How can a small helical protein grip a surface that is partly greasy and partly acidic? Nonpolar groups need covering, while any polar group that gives up its water needs a new partner. That is the problem at this site on a bacterial protein containing a lambda phage tail tube N-terminal domain.

Target sequence: MKGDKTKLLRGDGQDPEVFTEVAEIVEIGEITVSRESTSSKPTFDSADGYETVIPGAKKVEPFDLTLKWNSAAVVAGQLNDDFESDDLGNYQIHWPDALATKKQFSAFVTKVSLATPQTEDMTESFTFTVSGKITNVT

Starting binder: SREEFRRAFEAFLGYLERAMDRAERRGGKISENDRNFLFFVMPAFAERGEPEKAERIARLIRELIAAYDRGDPARGREIYARIREVAAQ

Co-folded model of the target and the binder:
Amino acid sequence: MKGDKTKLLRGDGQDPEVFTEVAEIVEIGEITVSRESTSSKPTFDSADGYETVIPGAKKVEPFDLTLKWNSAAVVAGQLNDDFESDDLGNYQIHWPDALATKKQFSAFVTKVSLATPQTEDMTESFTFTVSGKITNVT
Amino acid sequence: SREEFRRAFEAFLGYLERAMDRAERRGGKISENDRNFLFFVMPAFAERGEPEKAERIARLIRELIAAYDRGDPARGREIYARIREVAAQ
């Protein structure tokens, strides 16, 4: 697995779903899982007057993937298609580590940013707004 | 390689057609996302040793976008056919 890179794969939405490599990932933005709470106001008759808290749903915060251009996969514009889509997409990230780590998530592409460094390969960044959780792929 | 470049250019032309389809379904104009992508990709083709062809196609893409801006998708489709002809040369 020497020379392998972190890869982004895109699902075709079929059953069974086929995932195809669409990009090399240069940078993975911070992935944060969070949970909000809902508070209630104490009643006027509450003994100590402290609010109570009810935990909210868990979510994955939106995160960015910065992708390196290659001649075939990125110029096809599939992630730009996904930005234009109203449909939830399915994606996998494959790491070149010894355990061949793979993660899967469903998301909308909600932001696109383009960069052309003068002395380096072109890159494109996408914000993924996840629906549900990030899972392991075996 | 020349084969990689050819495949990349076909993928790009496929994207351009999808951008035109979106414009026709959604209000007549090429979206800002699609415009940005189309112009972001063109320098990469110039770098691969076909700069005159890439320049001709870039000019035609600008004309295509202007046709959609004027509400003339039929003209946009004519220009797309010319882009494919230039690409095949």

Every structure here is a prediction, and every verdict on binding is inferred from those structures, with nothing measured.

The binder starts with two helices against the target. From helix 1, Tyr15 lies across target Ala76, Gly77, Asn80 and Asp81, while Arg18, Arg22 and Arg26 form salt bridges at target Asp81 or Glu84. From helix 2, Asn33 supplies hydrogen bonds, and Phe37, Phe40 and Val41 gather around target Trp69. Each variant is compared with the parent, the best design so far. All mutations are in the binder.

What does N33T, near the start of helix 2, do to binding?

Prediction: It is expected to hurt. Asn33 hydrogen-bonds to target Asn80, including its backbone, and to Glu84, and it touches Phe83. The variant has no reliable placement on the target. Threonine is polar too, but its shorter, branched side chain probably cannot reproduce the amide's reach.

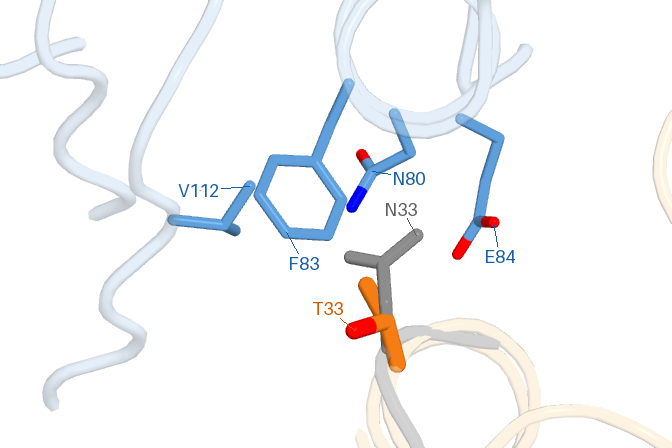
N33T near target Asn80, Phe83 and Glu84, with the old side chain gray, the new one orange and target residues blue. Only one of the repeated predictions is pictured each time, with dashes for its possible hydrogen bonds; a bond that most other predictions lack is treated as absent in the text.

What if N33K and D34R put positive charges side by side?

Prediction: The pair is expected to hurt badly, and no dependable pose emerges. Binder Asp34 sits near the like-charged target Glu84, so reversing its charge looks attractive. However, lysine also replaces Asn33 and cannot accept hydrogen bonds as an amide can. That loss may outweigh any attraction, though neither mutation's share is isolated.

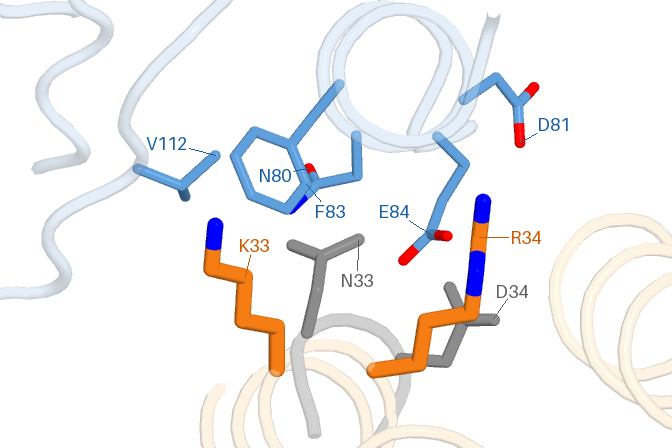
N33K and D34R laid onto the parent's pose, near target Asn80, Asp81 and Glu84.

How does helix 2 respond to F37R with F40L?

Prediction: Together they should hurt. Phe37 rests against target Trp69, Val75, Gly77 and Asn80, and Phe40 covers Trp69, Leu114 and Met122. With both rings gone, the binder's position becomes uncertain. A charge beside nonpolar groups could be costly, as could the smaller leucine.

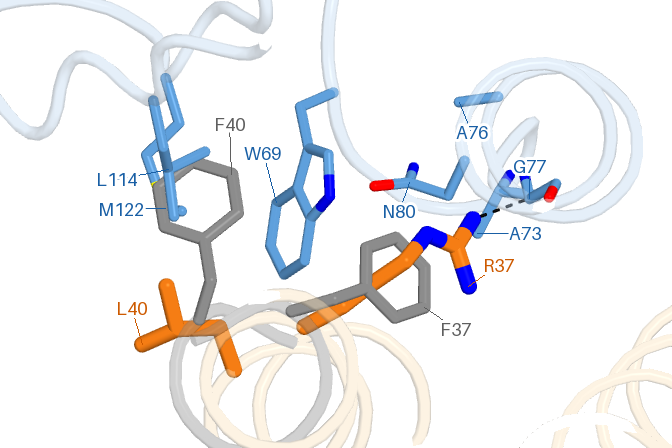
F37R and F40L with target Trp69, Asn80, Leu114 and Met122.

What happens with N33A?

Prediction: Trimming this side chain is expected to hurt. A methyl group cannot make Asn33's hydrogen bonds to target Asn80 and Glu84, and the pose is again unresolved. Since alanine suits helices and is unlikely to clash, the result suggests that the amide itself is useful.

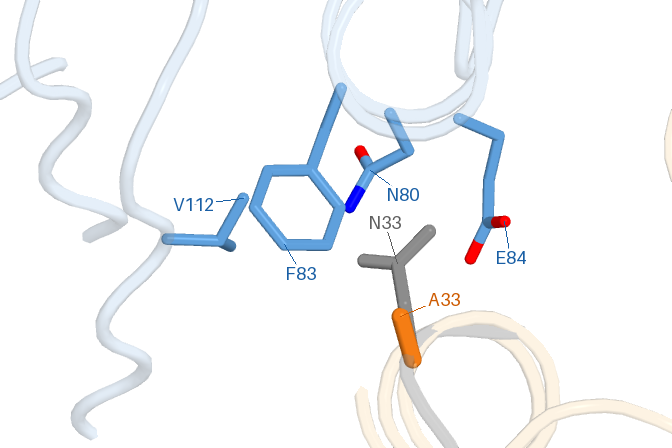
N33A beside target Asn80, Phe83 and Glu84.

What is the effect of A8Q, early in helix 1?

Prediction: It is expected to hurt a great deal. Ala8 only grazes target Val75, yet the glutamine variant has no trustworthy pose. So faint a contact does not explain the loss, although there may be little room for a longer, polar side chain.

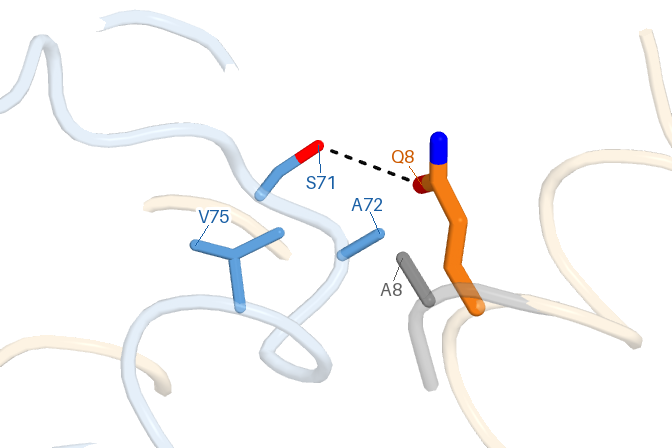
A8Q near target Ser71, Ala72 and Val75.

How do E4H and Y15M fare together in helix 1?

Prediction: They should hurt severely, leaving the binding arrangement undefined. Glu4 has no lasting contact with the target, whereas Tyr15 spans target Ala76, Gly77, Asn80 and Asp81. Trading that broad ring for flexible methionine is the likelier cause, but E4H cannot be cleared.

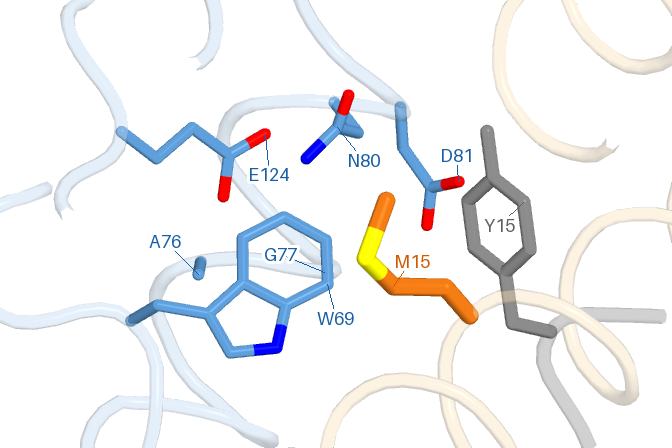
Y15M with target Ala76, Gly77, Asn80 and Asp81.

What follows from Y15L with F40D, one mutation in each helix?

Prediction: This combination is expected to hurt greatly, and it yields no credible pose. Leucine lacks the flat face that Tyr15 lays over target Gly77 and its neighbors. Aspartate brings a charge where Phe40 meets nonpolar target Trp69, Leu114 and Met122. Either change could be damaging.

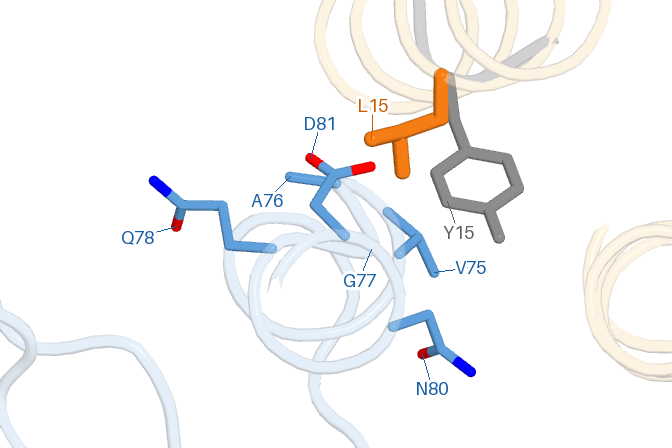
Y15L laid onto the parent's pose, near target Ala76, Gly77, Asn80 and Asp81.

What does F37H do in the middle of helix 2?

Prediction: It is expected to help. His37 keeps phenylalanine's contacts with target Gly77 and Asn80, and touches Val74 in place of Trp69 and Val75. It also hydrogen-bonds to the Val74 backbone, Asn80 and Glu124. Elsewhere, binder Asn36 reaches target Leu114, and binder Ala44 reaches Trp69. A compact ring with polar nitrogens seems to suit this partly polar spot. The variant becomes the parent.

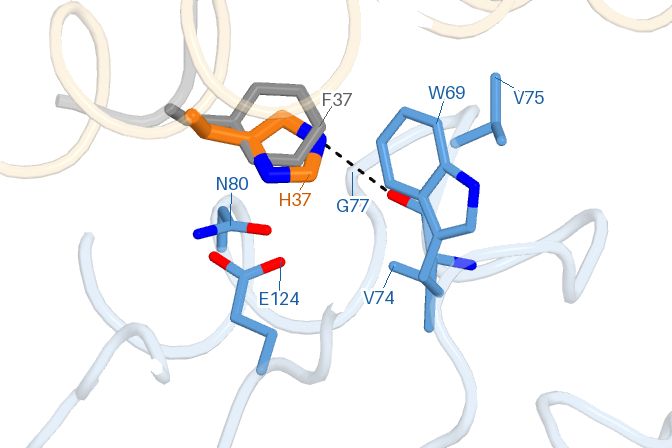
F37H among target Trp69, Val74, Asn80 and Glu124.

And what about H37G at the same position?

Prediction: Glycine should hurt considerably. It removes the ring and its hydrogen bonds to target Val74, Asn80 and Glu124, and the binder no longer settles convincingly. Glycine also tends to destabilize helices, which may compound the loss.

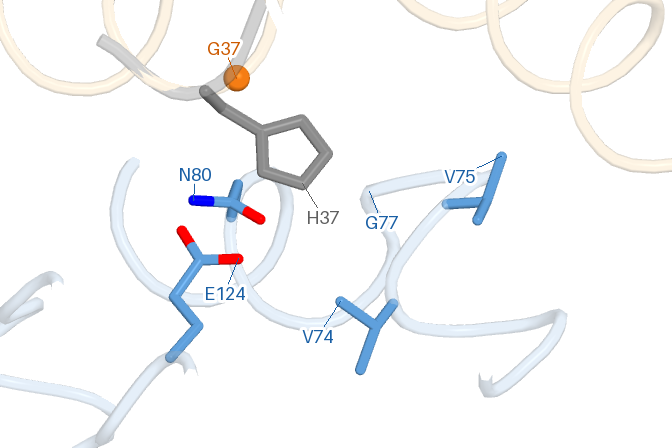
H37G laid onto the parent's pose, near target Val74, Asn80 and Glu124.

How does R18V in helix 1 combine with A44F in helix 2?

Prediction: The pair is expected to hurt. Val18 still touches target Ala76, but lacks arginine's hydrogen bond to that backbone and its salt bridge to Asp81. Phe44 meets target Met122, whereas Ala44 met Trp69.

The pose also shifts. Binder Arg22 gains contacts with the target's Gly77 backbone and Asn80, and binder Arg25 pairs with Asp81. Meanwhile, binder Ala11 leaves Ala76, and Tyr15 leaves Gly77 and Asp81. The new contacts apparently fail to compensate, though either mutation could drive the shift.

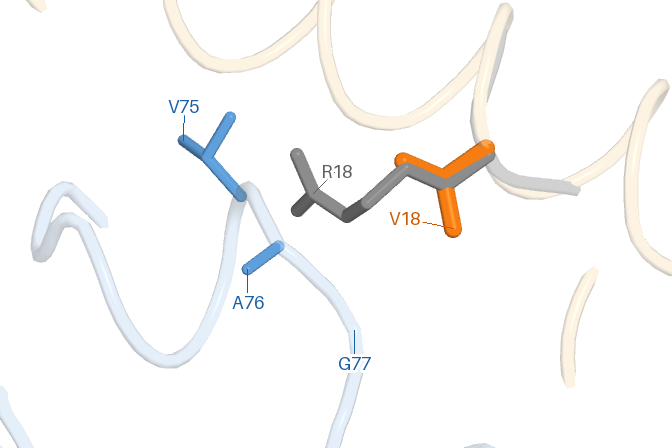
R18V near target Val75, Ala76 and Gly77, with the parent laid onto the new pose.

What comes of F40H with A44Y, a helical turn apart?

Prediction: These mutations are expected to help. His40 retains target Leu114 and Met122 but gives up phenylalanine's contacts with Trp69 and Glu124. Position 44 moves from touching Trp69 to touching Val75, and binder His37 loses its hydrogen bonds to the Val74 backbone and Glu124.

The contacts alone do not explain the gain. Perhaps a smaller ring at 40 and a larger one at 44 fit the surface better, but neither can take sole credit. Both pass into the new parent.

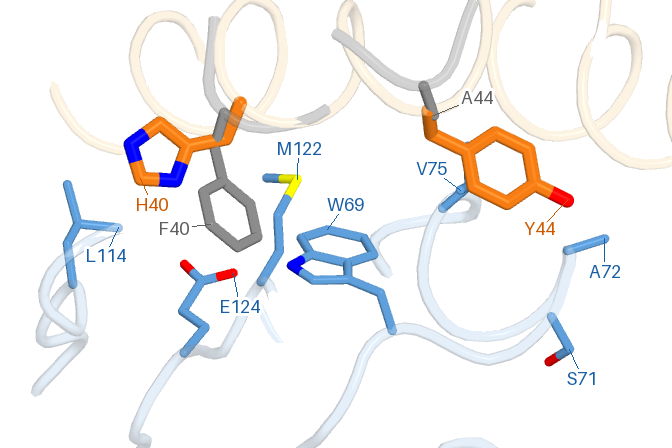
F40H and A44Y with target Trp69, Val75, Leu114 and Met122.

What do the neighboring helix 1 mutations A11K and F12M do?

Prediction: They should hurt substantially. Position 11 still touches target Ala76, and position 12 still touches Val75, so the contacts offer no explanation. Lysine may be awkward against a nonpolar surface, or methionine may support the binder's own fold less well than phenylalanine.

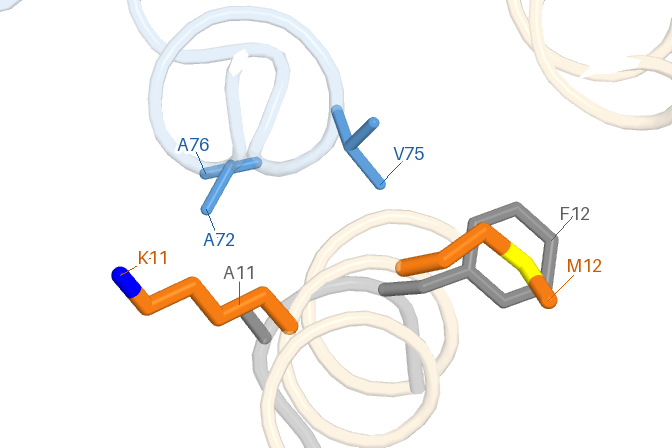
A11K and F12M beside target Ala72, Val75 and Ala76.

How does R18K, which keeps the positive charge, compare?

Prediction: The swap is expected to hurt. Lys18 preserves the salt bridge to target Asp81, but loses arginine's close packing there and its hydrogen bond to the Ala76 backbone. Arginine's broad guanidinium group can engage both partners at once, which suggests that charge is only part of its value.

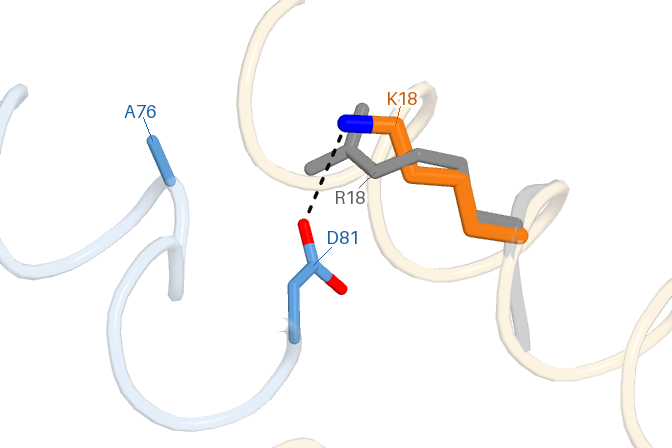
R18K with target Ala76 and Asp81.

What results from H37Y with E47I, both in helix 2?

Prediction: Expect them to hurt markedly. In this parent, His37 hydrogen-bonds to target Asn80 and the Val75 backbone. Tyr37 still touches Trp69, Gly77 and Asn80, but bonds to the Ala73 backbone instead. Binder Ala8 loses target Ala72, Arg18 loses its bond to Ala76, and Val41 loses Val75.

The larger ring may unseat both helices. Position 47 has no persistent target contact before or after, although an indirect effect remains possible.

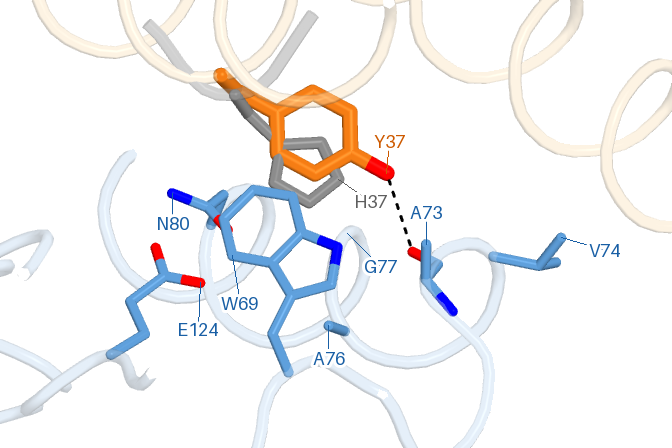
H37Y among target Trp69, Ala73, Gly77 and Asn80.

What does P43Y change, farther along helix 2?

Prediction: It is expected to help. Both proline and tyrosine touch target Met122. Binder Ala11 and His37 gain contact with target Val75, while binder Phe45 loses it. Tyrosine may cover the methionine more fully, and replacing proline restores a backbone NH that could steady the helix. This variant takes over as parent.

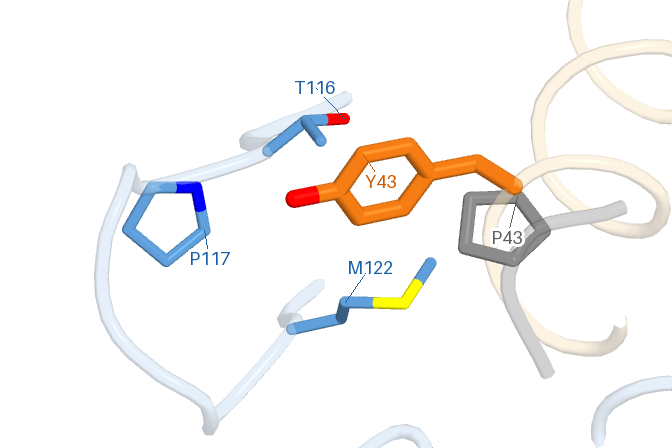
P43Y near target Thr116, Pro117 and Met122.

How does the binder respond to F12W in helix 1 with S31K in the following loop?

Prediction: The pair should hurt heavily, and no clear pose survives. Phe12 only brushes target Val75, while Ser31 hydrogen-bonds to Glu84. Lysine complements that acid's charge but may be too long for serine's role, and tryptophan may crowd its surroundings. Their effects cannot be separated.

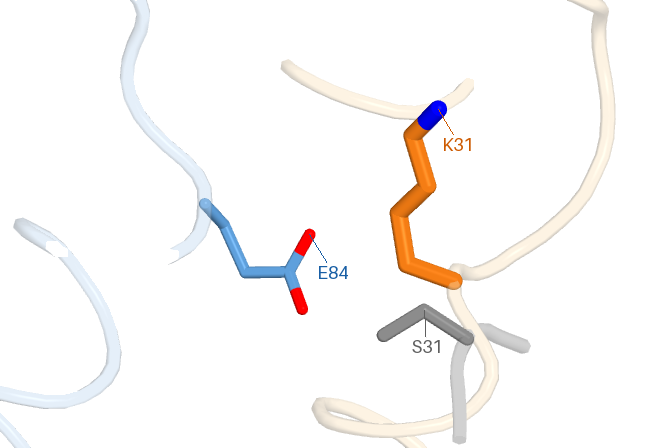
S31K beside target Glu84.

What is the effect of A8D in helix 1?

Prediction: Aspartate is expected to hurt. Like alanine, it touches target Ala72, but binder Ala11 and His37 both lose Val75. A carboxylate against this nonpolar surface may disturb the fit. Together with A8Q, this suggests that position 8 prefers a small, nonpolar residue.

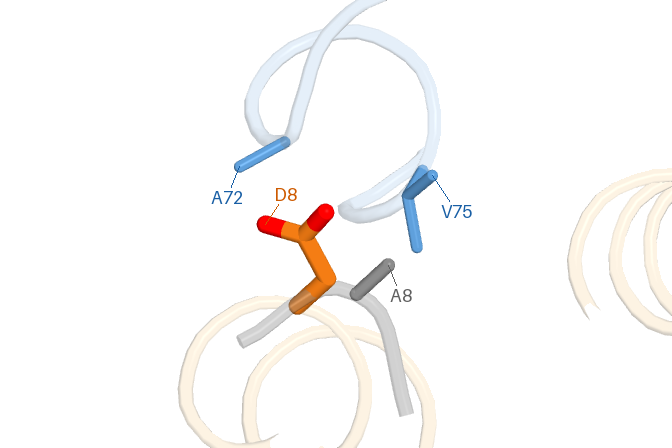
A8D near target Ala72 and Val75.

The best design overall carries F37H, F40H, P43Y and A44Y. It is predicted to bind far better than the starting binder, and its interface is modelled with confidence.

Final binder: SREEFRRAFEAFLGYLERAMDRAERRGGKISENDRNHLFHVMYYFAERGEPEKAERIARLIRELIAAYDRGDPARGREIYARIREVAAQ

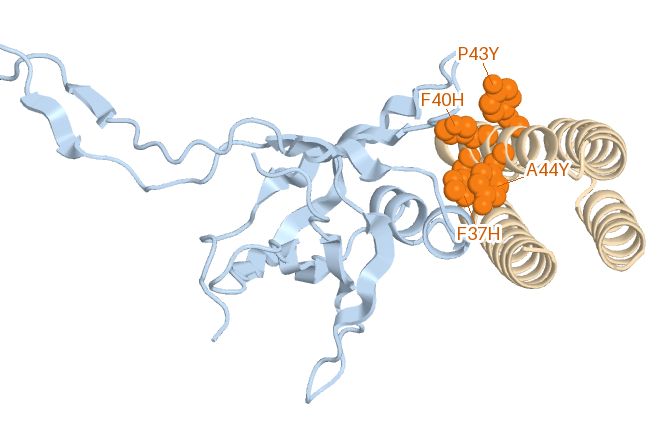
The final complex, with the target pale blue, the binder pale orange and side chains that differ from the start as orange spheres.

What, then, does this target want from a binder? Around its acidic Asp81 and Glu84, the predictions favor precise hydrogen bonding alongside positive charge. Binder Arg18 links Asp81 to the Ala76 backbone, Asn33 links Asn80 to Glu84, and Arg22, Arg26 and Ser31 add further polar contacts. Tyr15 provides a broad face over target Ala76 through Asp81, although its replacements appear only in paired mutations.

At binder position 37, the predictions favor histidine, a compact ring that can hydrogen-bond to target Asn80 and nearby backbone. Over the target's nonpolar Trp69, Val75, Leu114 and Met122, they favor a mostly aromatic cover of His40, Val41, Tyr43 and Tyr44, with His40 and Tyr44 supported only as a pair. Small alanines at binder positions 8 and 11 suit target Ala72, Val75 and Ala76.

The predictions argue against shortening Asn33, exchanging Arg18 for lysine, stripping the side chain from position 37, or placing glutamine or aspartate at position 8. With less certainty, since these come from paired mutations, they also discourage a bulkier ring at 37 and charged side chains against the nonpolar patch.